# Side chains at the interface of a Shy8-kinase minibinder

The target is bacterial Shy8-kinase: MLIVIGGLPGTGKTTLARLLAARIGAVHLRVDTIEQAIVRSGLARHPVGPAGYTVGYALAAEHLQQGLAVIAESVNPLAVTRDAWREAGTGAGVRVVEVEVVCSDPAEHRHRLATRSCDIPGLPQPDWQQVLDREYEPWGRERVVVDTAGRDPQKSLESLVHRLGEPGGAEPGPR

The starting binder is: MRTEEEEKLRKEFRKQMRKLVKAYNRAGPEEQEEIKKQIRELIEKYKDEPDAGFYAWFYDSYFFGR

Co-folded model of the target and the binder:
Amino acid sequence: MLIVIGGLPGTGKTTLARLLAARIGAVHLRVDTIEQAIVRSGLARHPVGPAGYTVGYALAAEHLQQGLAVIAESVNPLAVTRDAWREAGTGAGVRVVEVEVVCSDPAEHRHRLATRSCDIPGLPQPDWQQVLDREYEPWGRERVVVDTAGRDPQKSLESLVHRLGEPGGAEPGPR
Amino acid sequence: MRTEEEEKLRKEFRKQMRKLVKAYNRAGPEEQEEIKKQIRELIEKYKDEPDAGFYAWFYDSYFFGR
Repeated sequence: MLIVIGGLPGTGKTTLARLLAARIGAVHLRVDTIEQAIVRSGLARHPVGPAGYTVGYALAAEHLQQGLAVIAESVNPLAVTRDAWREAGTGAGVRVVEVEVVCSDPAEHRHRLATRSCDIPGLPQPDWQQVLDREYEPWGRERVVVDTAGRDPQKSLESLVHRLGEPGGAEPGPR
Repeated sequence: MRTEEEEKLRKEFRKQMRKLVKAYNRAGPEEQEEIKKQIRELIEKYKDEPDAGFYAWFYDSYFFGR
């Protein structure tokens, strides 16, 4: 199974992805980790364009071919990145679940962004204006929406785990 | 950080690319090759723009692996 977790910075997508990976024993691929490693190698500077995503797609396909569950975590802001993640899963012949993590309370979202700690050494963190200005295309297809506003991470995890067990796998949650 | 002109060009690129990608996904293999030519032309038109060129880079990587 491929689980694609996307969302703007500060929505709680990384915390959710980490908890889910531990729960189901999945390989957790973070595009931010890949991109920062490329930059640290001295090969490139931020922004690295599609490089982190391209590496992520290849690693996802490789692990899926081995029968491993994969969580692919990124902002996933563009139709082209969303299609490419899905293709990595369908090309491996596995179920693909696309998850969008949102924080529907703008004040809570801003606060989380301002107070979170960075867990990738040296990775630049956006400020609130950069999040507001970030290109993030509206979703043009069904996906699992997880709204973290007003919820602790364990409740968000339990909601996602429940929806992963449902037939079809893609259902917008009320929030 | 983006100028008004840069933002306008990015929005124009996105609008045109969305139409081409939608058509590509609906098409059979022969028509897909014609649409890929149009996608390549659109990428080339915008590749040197400060803002739109960044997005064109993702499409170039996806469709042509460059």

All structures and effects here come from comparing computed predictions, not from measurements.

## The first helix and the aromatic face

The first mutant carries R18K, in the binder's first helix. Its predicted interaction with the target is essentially unaffected. Arg18 forms a salt bridge with target Glu137, whereas lysine finds no lasting partner, so that bridge seems dispensable here. The starting binder remains the incumbent, the best design so far.

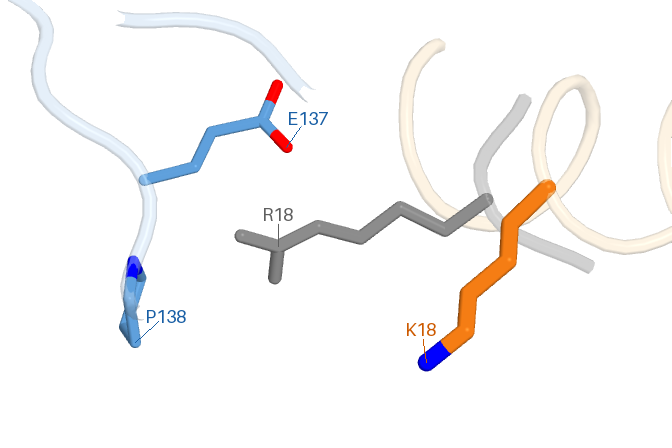
R18K beside target Glu137 and Pro138, with the old side chain gray, the new one orange and target residues blue. Each close-up shows one of several predicted models, with close polar atoms joined by dashes; the discussion ignores those that don't recur across predictions.

The V21K+Y59I+Y62W mutant is predicted to bind far less strongly than the incumbent. Binder Val21 originally grazes target Asp83, while the tyrosines cover target Val80 and Ala84. The mutant cannot be placed reliably, so its contacts offer no explanation.

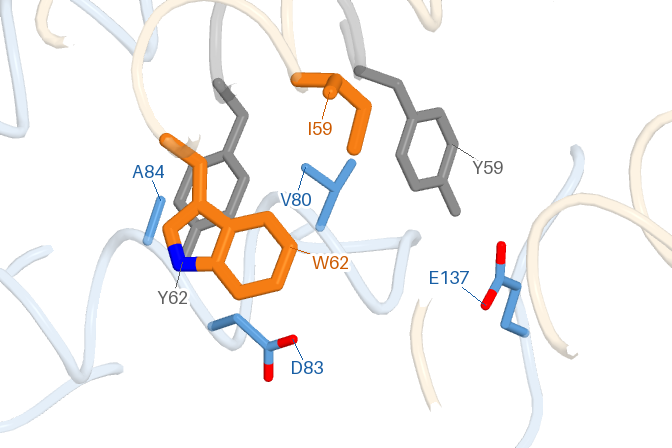
Y62W and Y59I overlaid on the incumbent's pose, near target Val80, Asp83 and Ala84.

With R14F, the modelled binder holds the target far more firmly. Arg14 forms salt bridges with target Glu135 and Glu137. Phenylalanine gives those up, but still lies against both residues and also reaches target Leu78. Covering nonpolar surface apparently matters more here than pairing charges. This mutant becomes the incumbent.

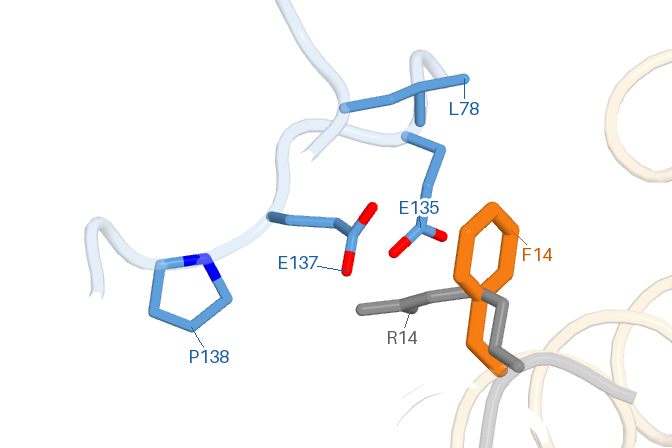
R14F among target Leu78, Glu135 and Glu137.

In the W57A mutant, predicted binding is about as strong as in the incumbent. Trp57, on the binder's third helix, spreads across target Val48, Gly49 and Pro50, while alanine reaches only Pro50. The large ring seems to add little, but the incumbent keeps it.

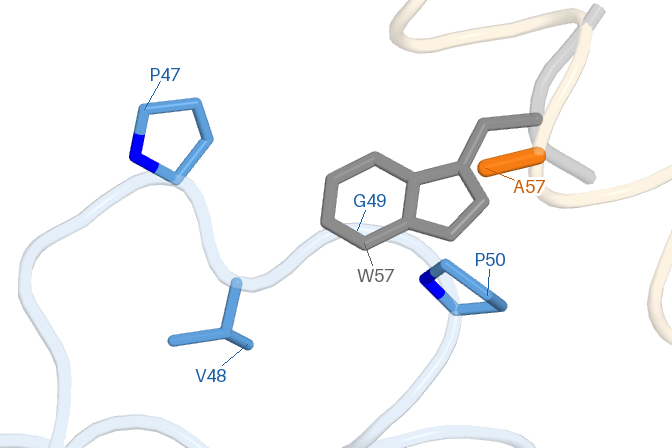
W57A beside target Val48, Gly49 and Pro50.

The computed interaction between the target and the R2N+R10K+F54I mutant is about the same as the incumbent's. Binder Arg2 and Arg10 give up salt bridges to target Asp133 and Glu135, respectively, and isoleucine at position 54 keeps target Pro47 but loses Gly49. These losses appear tolerable together, and the incumbent stays.

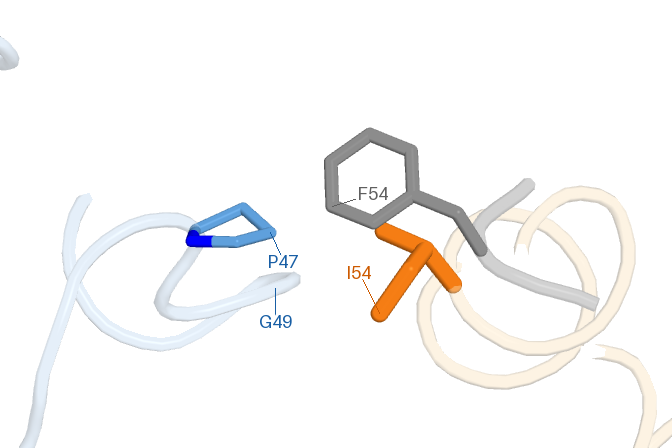
F54I next to target Pro47 and Gly49.

The R2Y+F14K+Y62D mutant is expected to bind far less strongly than the incumbent. It removes the binder's Arg2 bridge, the Phe14 ring on target Leu78, and the Tyr62 ring that lies along target Val80, Asp83 and Ala84 and hydrogen-bonds to Glu87. No dependable arrangement emerges. Aspartate may be unwelcome near those acidic residues, though its effect is not isolated.

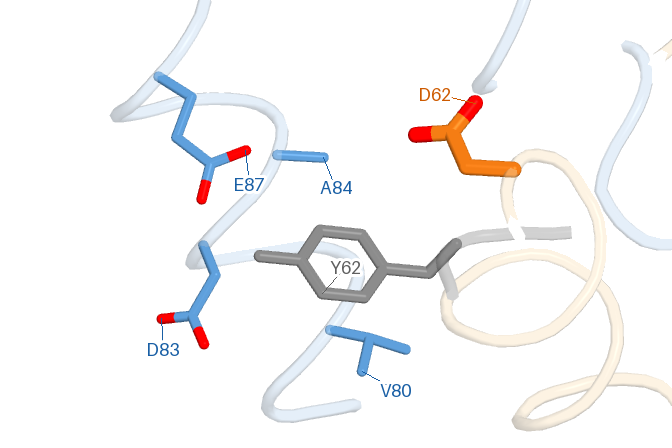
Y62D overlaid on the incumbent's pose, near target Val80, Asp83, Ala84 and Glu87.

## Along the third helix

With Y59F, the binder is predicted to hold the target more firmly. Both rings rest on target Val80, but phenylalanine lacks the hydroxyl that hydrogen-bonds to target Glu137. Perhaps that bond does not repay the cost of taking the hydroxyl out of water. Y59F joins R14F in the incumbent.

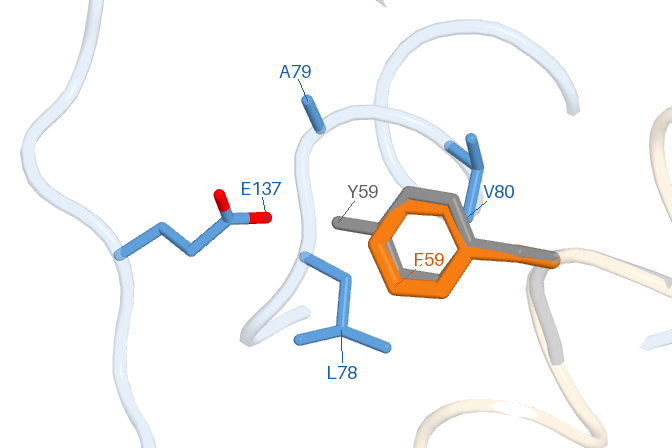
Y59F near target Leu78, Val80 and Glu137.

In the R18K+F58T+S61V mutant, computed binding is far weaker than in the incumbent. Binder Phe58 normally nestles among target Gly49, Pro50, Tyr53, Leu78 and Thr81, with binder Ser61 also against Pro50. The mutant has no convincing placement. Since R18K was tolerated earlier, suspicion falls on the other substitutions, which remove a large ring and add beta-branched residues that suit helices poorly.

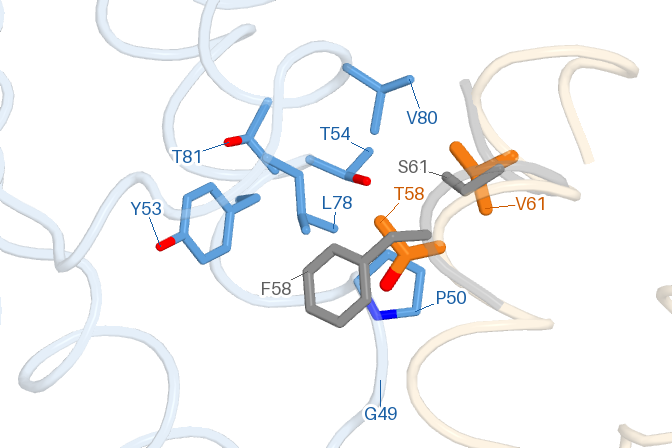
F58T and S61V with target Pro50, Tyr53, Thr54, Leu78 and Thr81.

The predicted interaction between the target and the W57E+D60E+S61W mutant suffers. Binder Glu57 retains only target Pro50, and position 60 has no steady partner before or after. Binder Trp61 extends beyond Pro50 to target Thr54, Tyr57 and Ala84, yet that wider reach brings no net benefit. The contacts do not reveal which substitution is responsible.

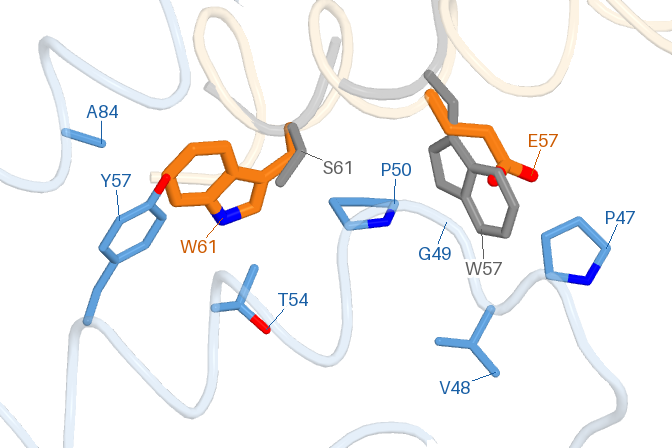
S61W and W57E near target Val48, Pro50, Thr54, Tyr57 and Ala84.

## Around target Asp83 and Glu87

The R2L+R10V+Y62R mutant appears, in prediction, to bind far less strongly than the incumbent. Binder Leu2 and Val10 merely brush target Asp133 and Glu135, where the arginines formed salt bridges. Binder Arg62 still meets target Val80 and Ala84 and gains a salt bridge to Glu87, but no longer lies against Asp83. Losing the bridges at positions 2 and 10 was tolerated before, which points tentatively to the missing tyrosine ring.

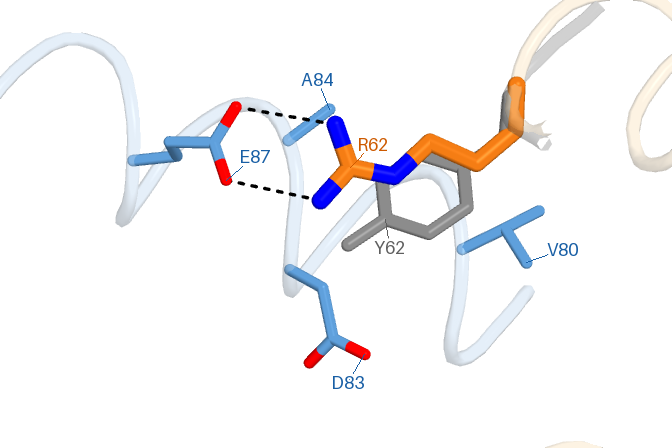
Y62R beside target Val80, Asp83, Ala84 and Glu87.

With N25K, the modelled binder holds the target far less firmly. Asn25, in its first helix, only skims target Asp83, whereas lysine forms a salt bridge with it. Meanwhile, binder Phe14 loses its packing against target Glu137, as does binder Tyr62 against target Glu87. The new bridge may come at the expense of a better fit elsewhere.

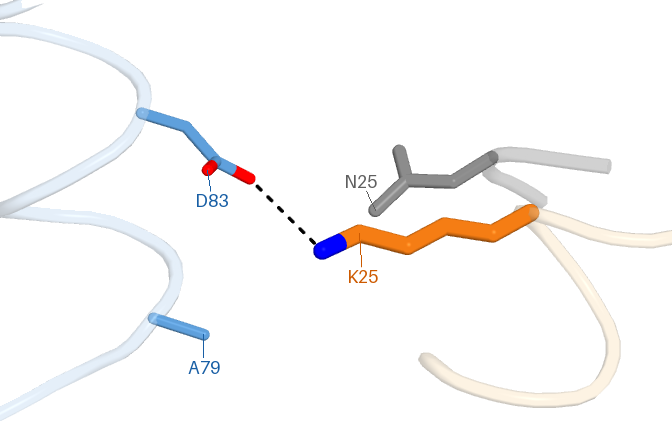
N25K next to target Ala79 and Asp83.

In the F54L+Y62I+F63Y mutant, predicted binding is far weaker than in the incumbent. Beforehand, binder Phe54 rests on target Pro47 and Gly49, binder Tyr62 lies along the helix bearing target Val80, and binder Phe63 grazes that valine. Afterwards, the binding arrangement is uncertain. Losing Tyr62 is again a plausible but unproven cause.

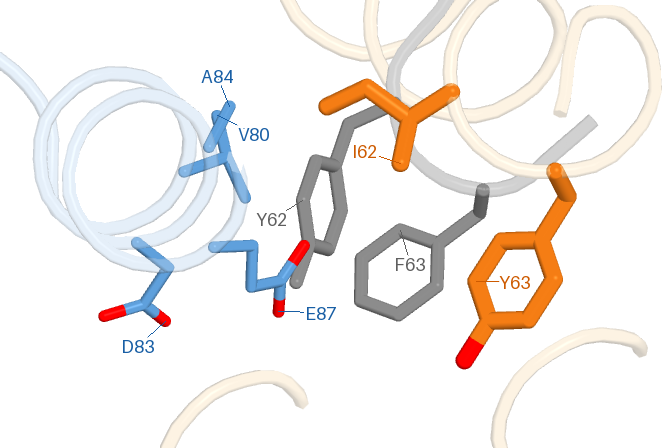
Y62I and F63Y overlaid on the incumbent's pose, near target Val80, Ala84 and Glu87.

## The target's loops at Pro47, Leu78 and Asp133

The computed interaction between the target and the R2I+E7K+F54Y mutant benefits. Binder Ile2 gives up the salt bridge to target Asp133, but Lys7 supplies one from the first helix, where glutamate had no steady contact. Binder Arg10 adds a hydrogen bond to the backbone of Asp133, and Tyr54 keeps phenylalanine's contacts with target Pro47 and Gly49. Reversing a negative charge near an acidic patch may help, although no substitution can take sole credit. All three enter the incumbent.

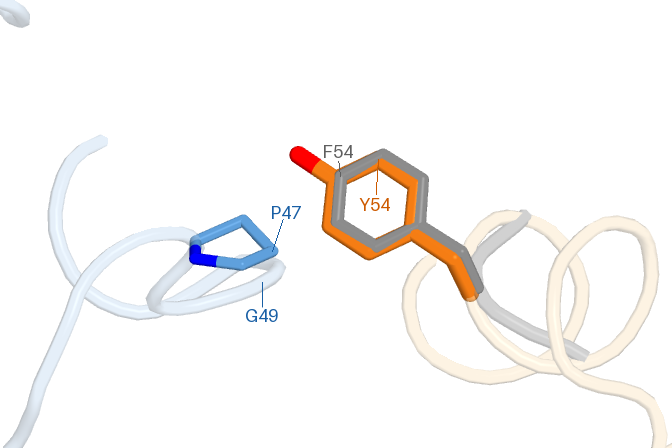
F54Y beside target Pro47 and Gly49.

The Y54S+Y55S+Y62N mutant is predicted to bind far less strongly than the incumbent. Besides the rings at positions 54 and 62, it removes binder Tyr55, which leans on target Leu78 and Glu135 and hydrogen-bonds to the latter's backbone. No reliable complex results, possibly because small polar side chains cannot cover the same surface.

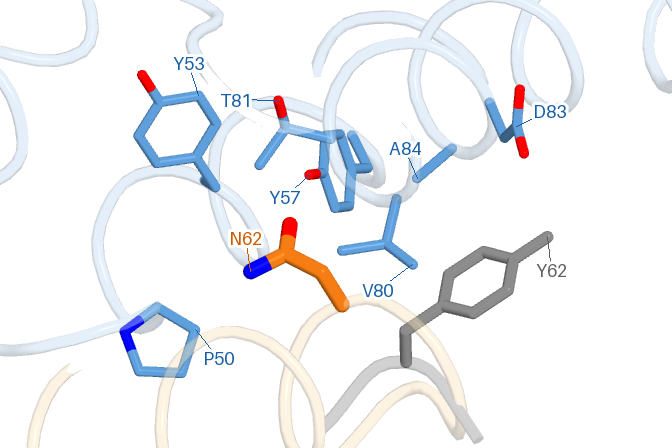
Y62N overlaid on the incumbent's pose, near target Val80, Thr81, Asp83 and Ala84.

With F58L, the binder is expected to hold the target far less firmly. Leucine still touches target Pro50, Tyr53, Leu78 and Thr81 but misses Gly49. Binder Trp57 also slips off target Val48 and Gly49, and binder Phe14 off target Glu137. Hydrophobicity alone seems insufficient at a site that probably needs the size and flatness of the ring.

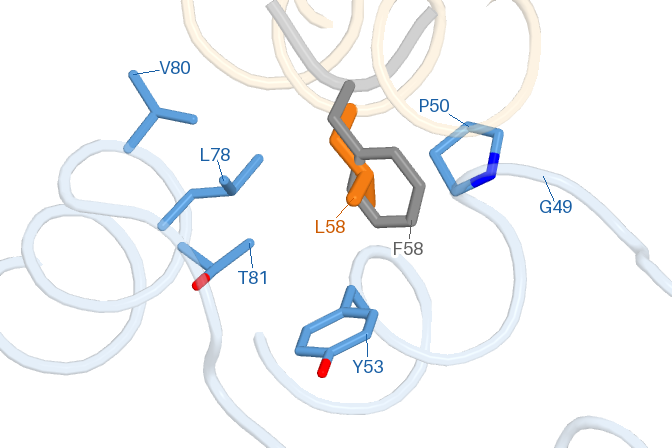
F58L among target Gly49, Pro50, Tyr53, Leu78 and Thr81.

In the F14K mutant, modelled binding is far weaker than in the incumbent. The ring that covered target Leu78, Glu135 and Glu137 is gone, and the binder has no trustworthy placement. Like arginine, lysine does worse here than phenylalanine, suggesting that the site prefers a broad nonpolar face despite the nearby acids.

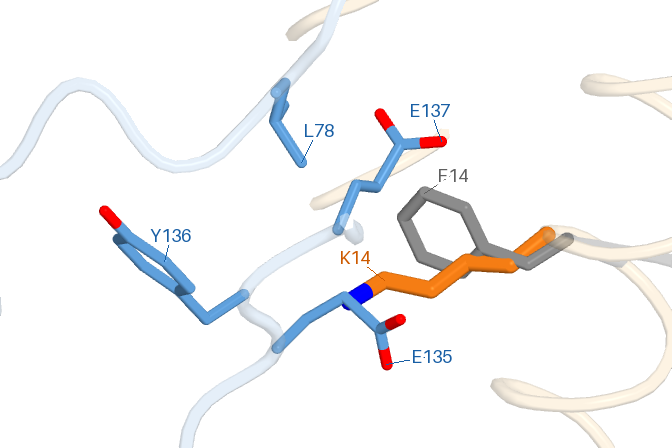
F14K overlaid on the incumbent's pose, near target Leu78, Glu135 and Glu137.

## The whole interface

The best design overall carries R2I+E7K+R14F+F54Y+Y59F and is predicted to bind far more strongly than the starting binder.

Its sequence is: MITEEEKKLRKEFFKQMRKLVKAYNRAGPEEQEEIKKQIRELIEKYKDEPDAGYYAWFFDSYFFGR

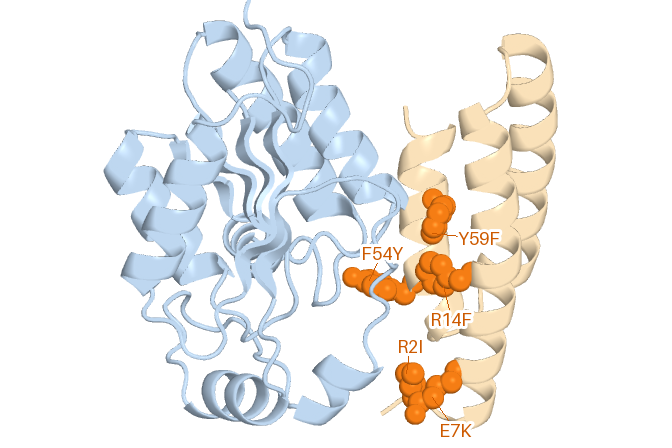
The final complex, with the target pale blue, the binder pale orange and side chains that differ from the start as orange spheres.

The predictions favor an aromatic core on the binder: Phe14 against target Leu78, Phe58 between target Pro50 and Leu78, and phenylalanine rather than tyrosine at position 59, over target Val80. Single substitutions support each choice. Binder Tyr55 and Tyr62 also look worth keeping, though that evidence comes only from combined changes.

At the edge, the favored design sets binder Lys7 and Arg10 against target Asp133 and Glu135, while binder positions 2, 10, 18, 54 and 57 tolerate some change. The predictions argue against shrinking Phe58, placing lysine at binder position 14 or 25, and trading a well-seated ring for a possible salt bridge.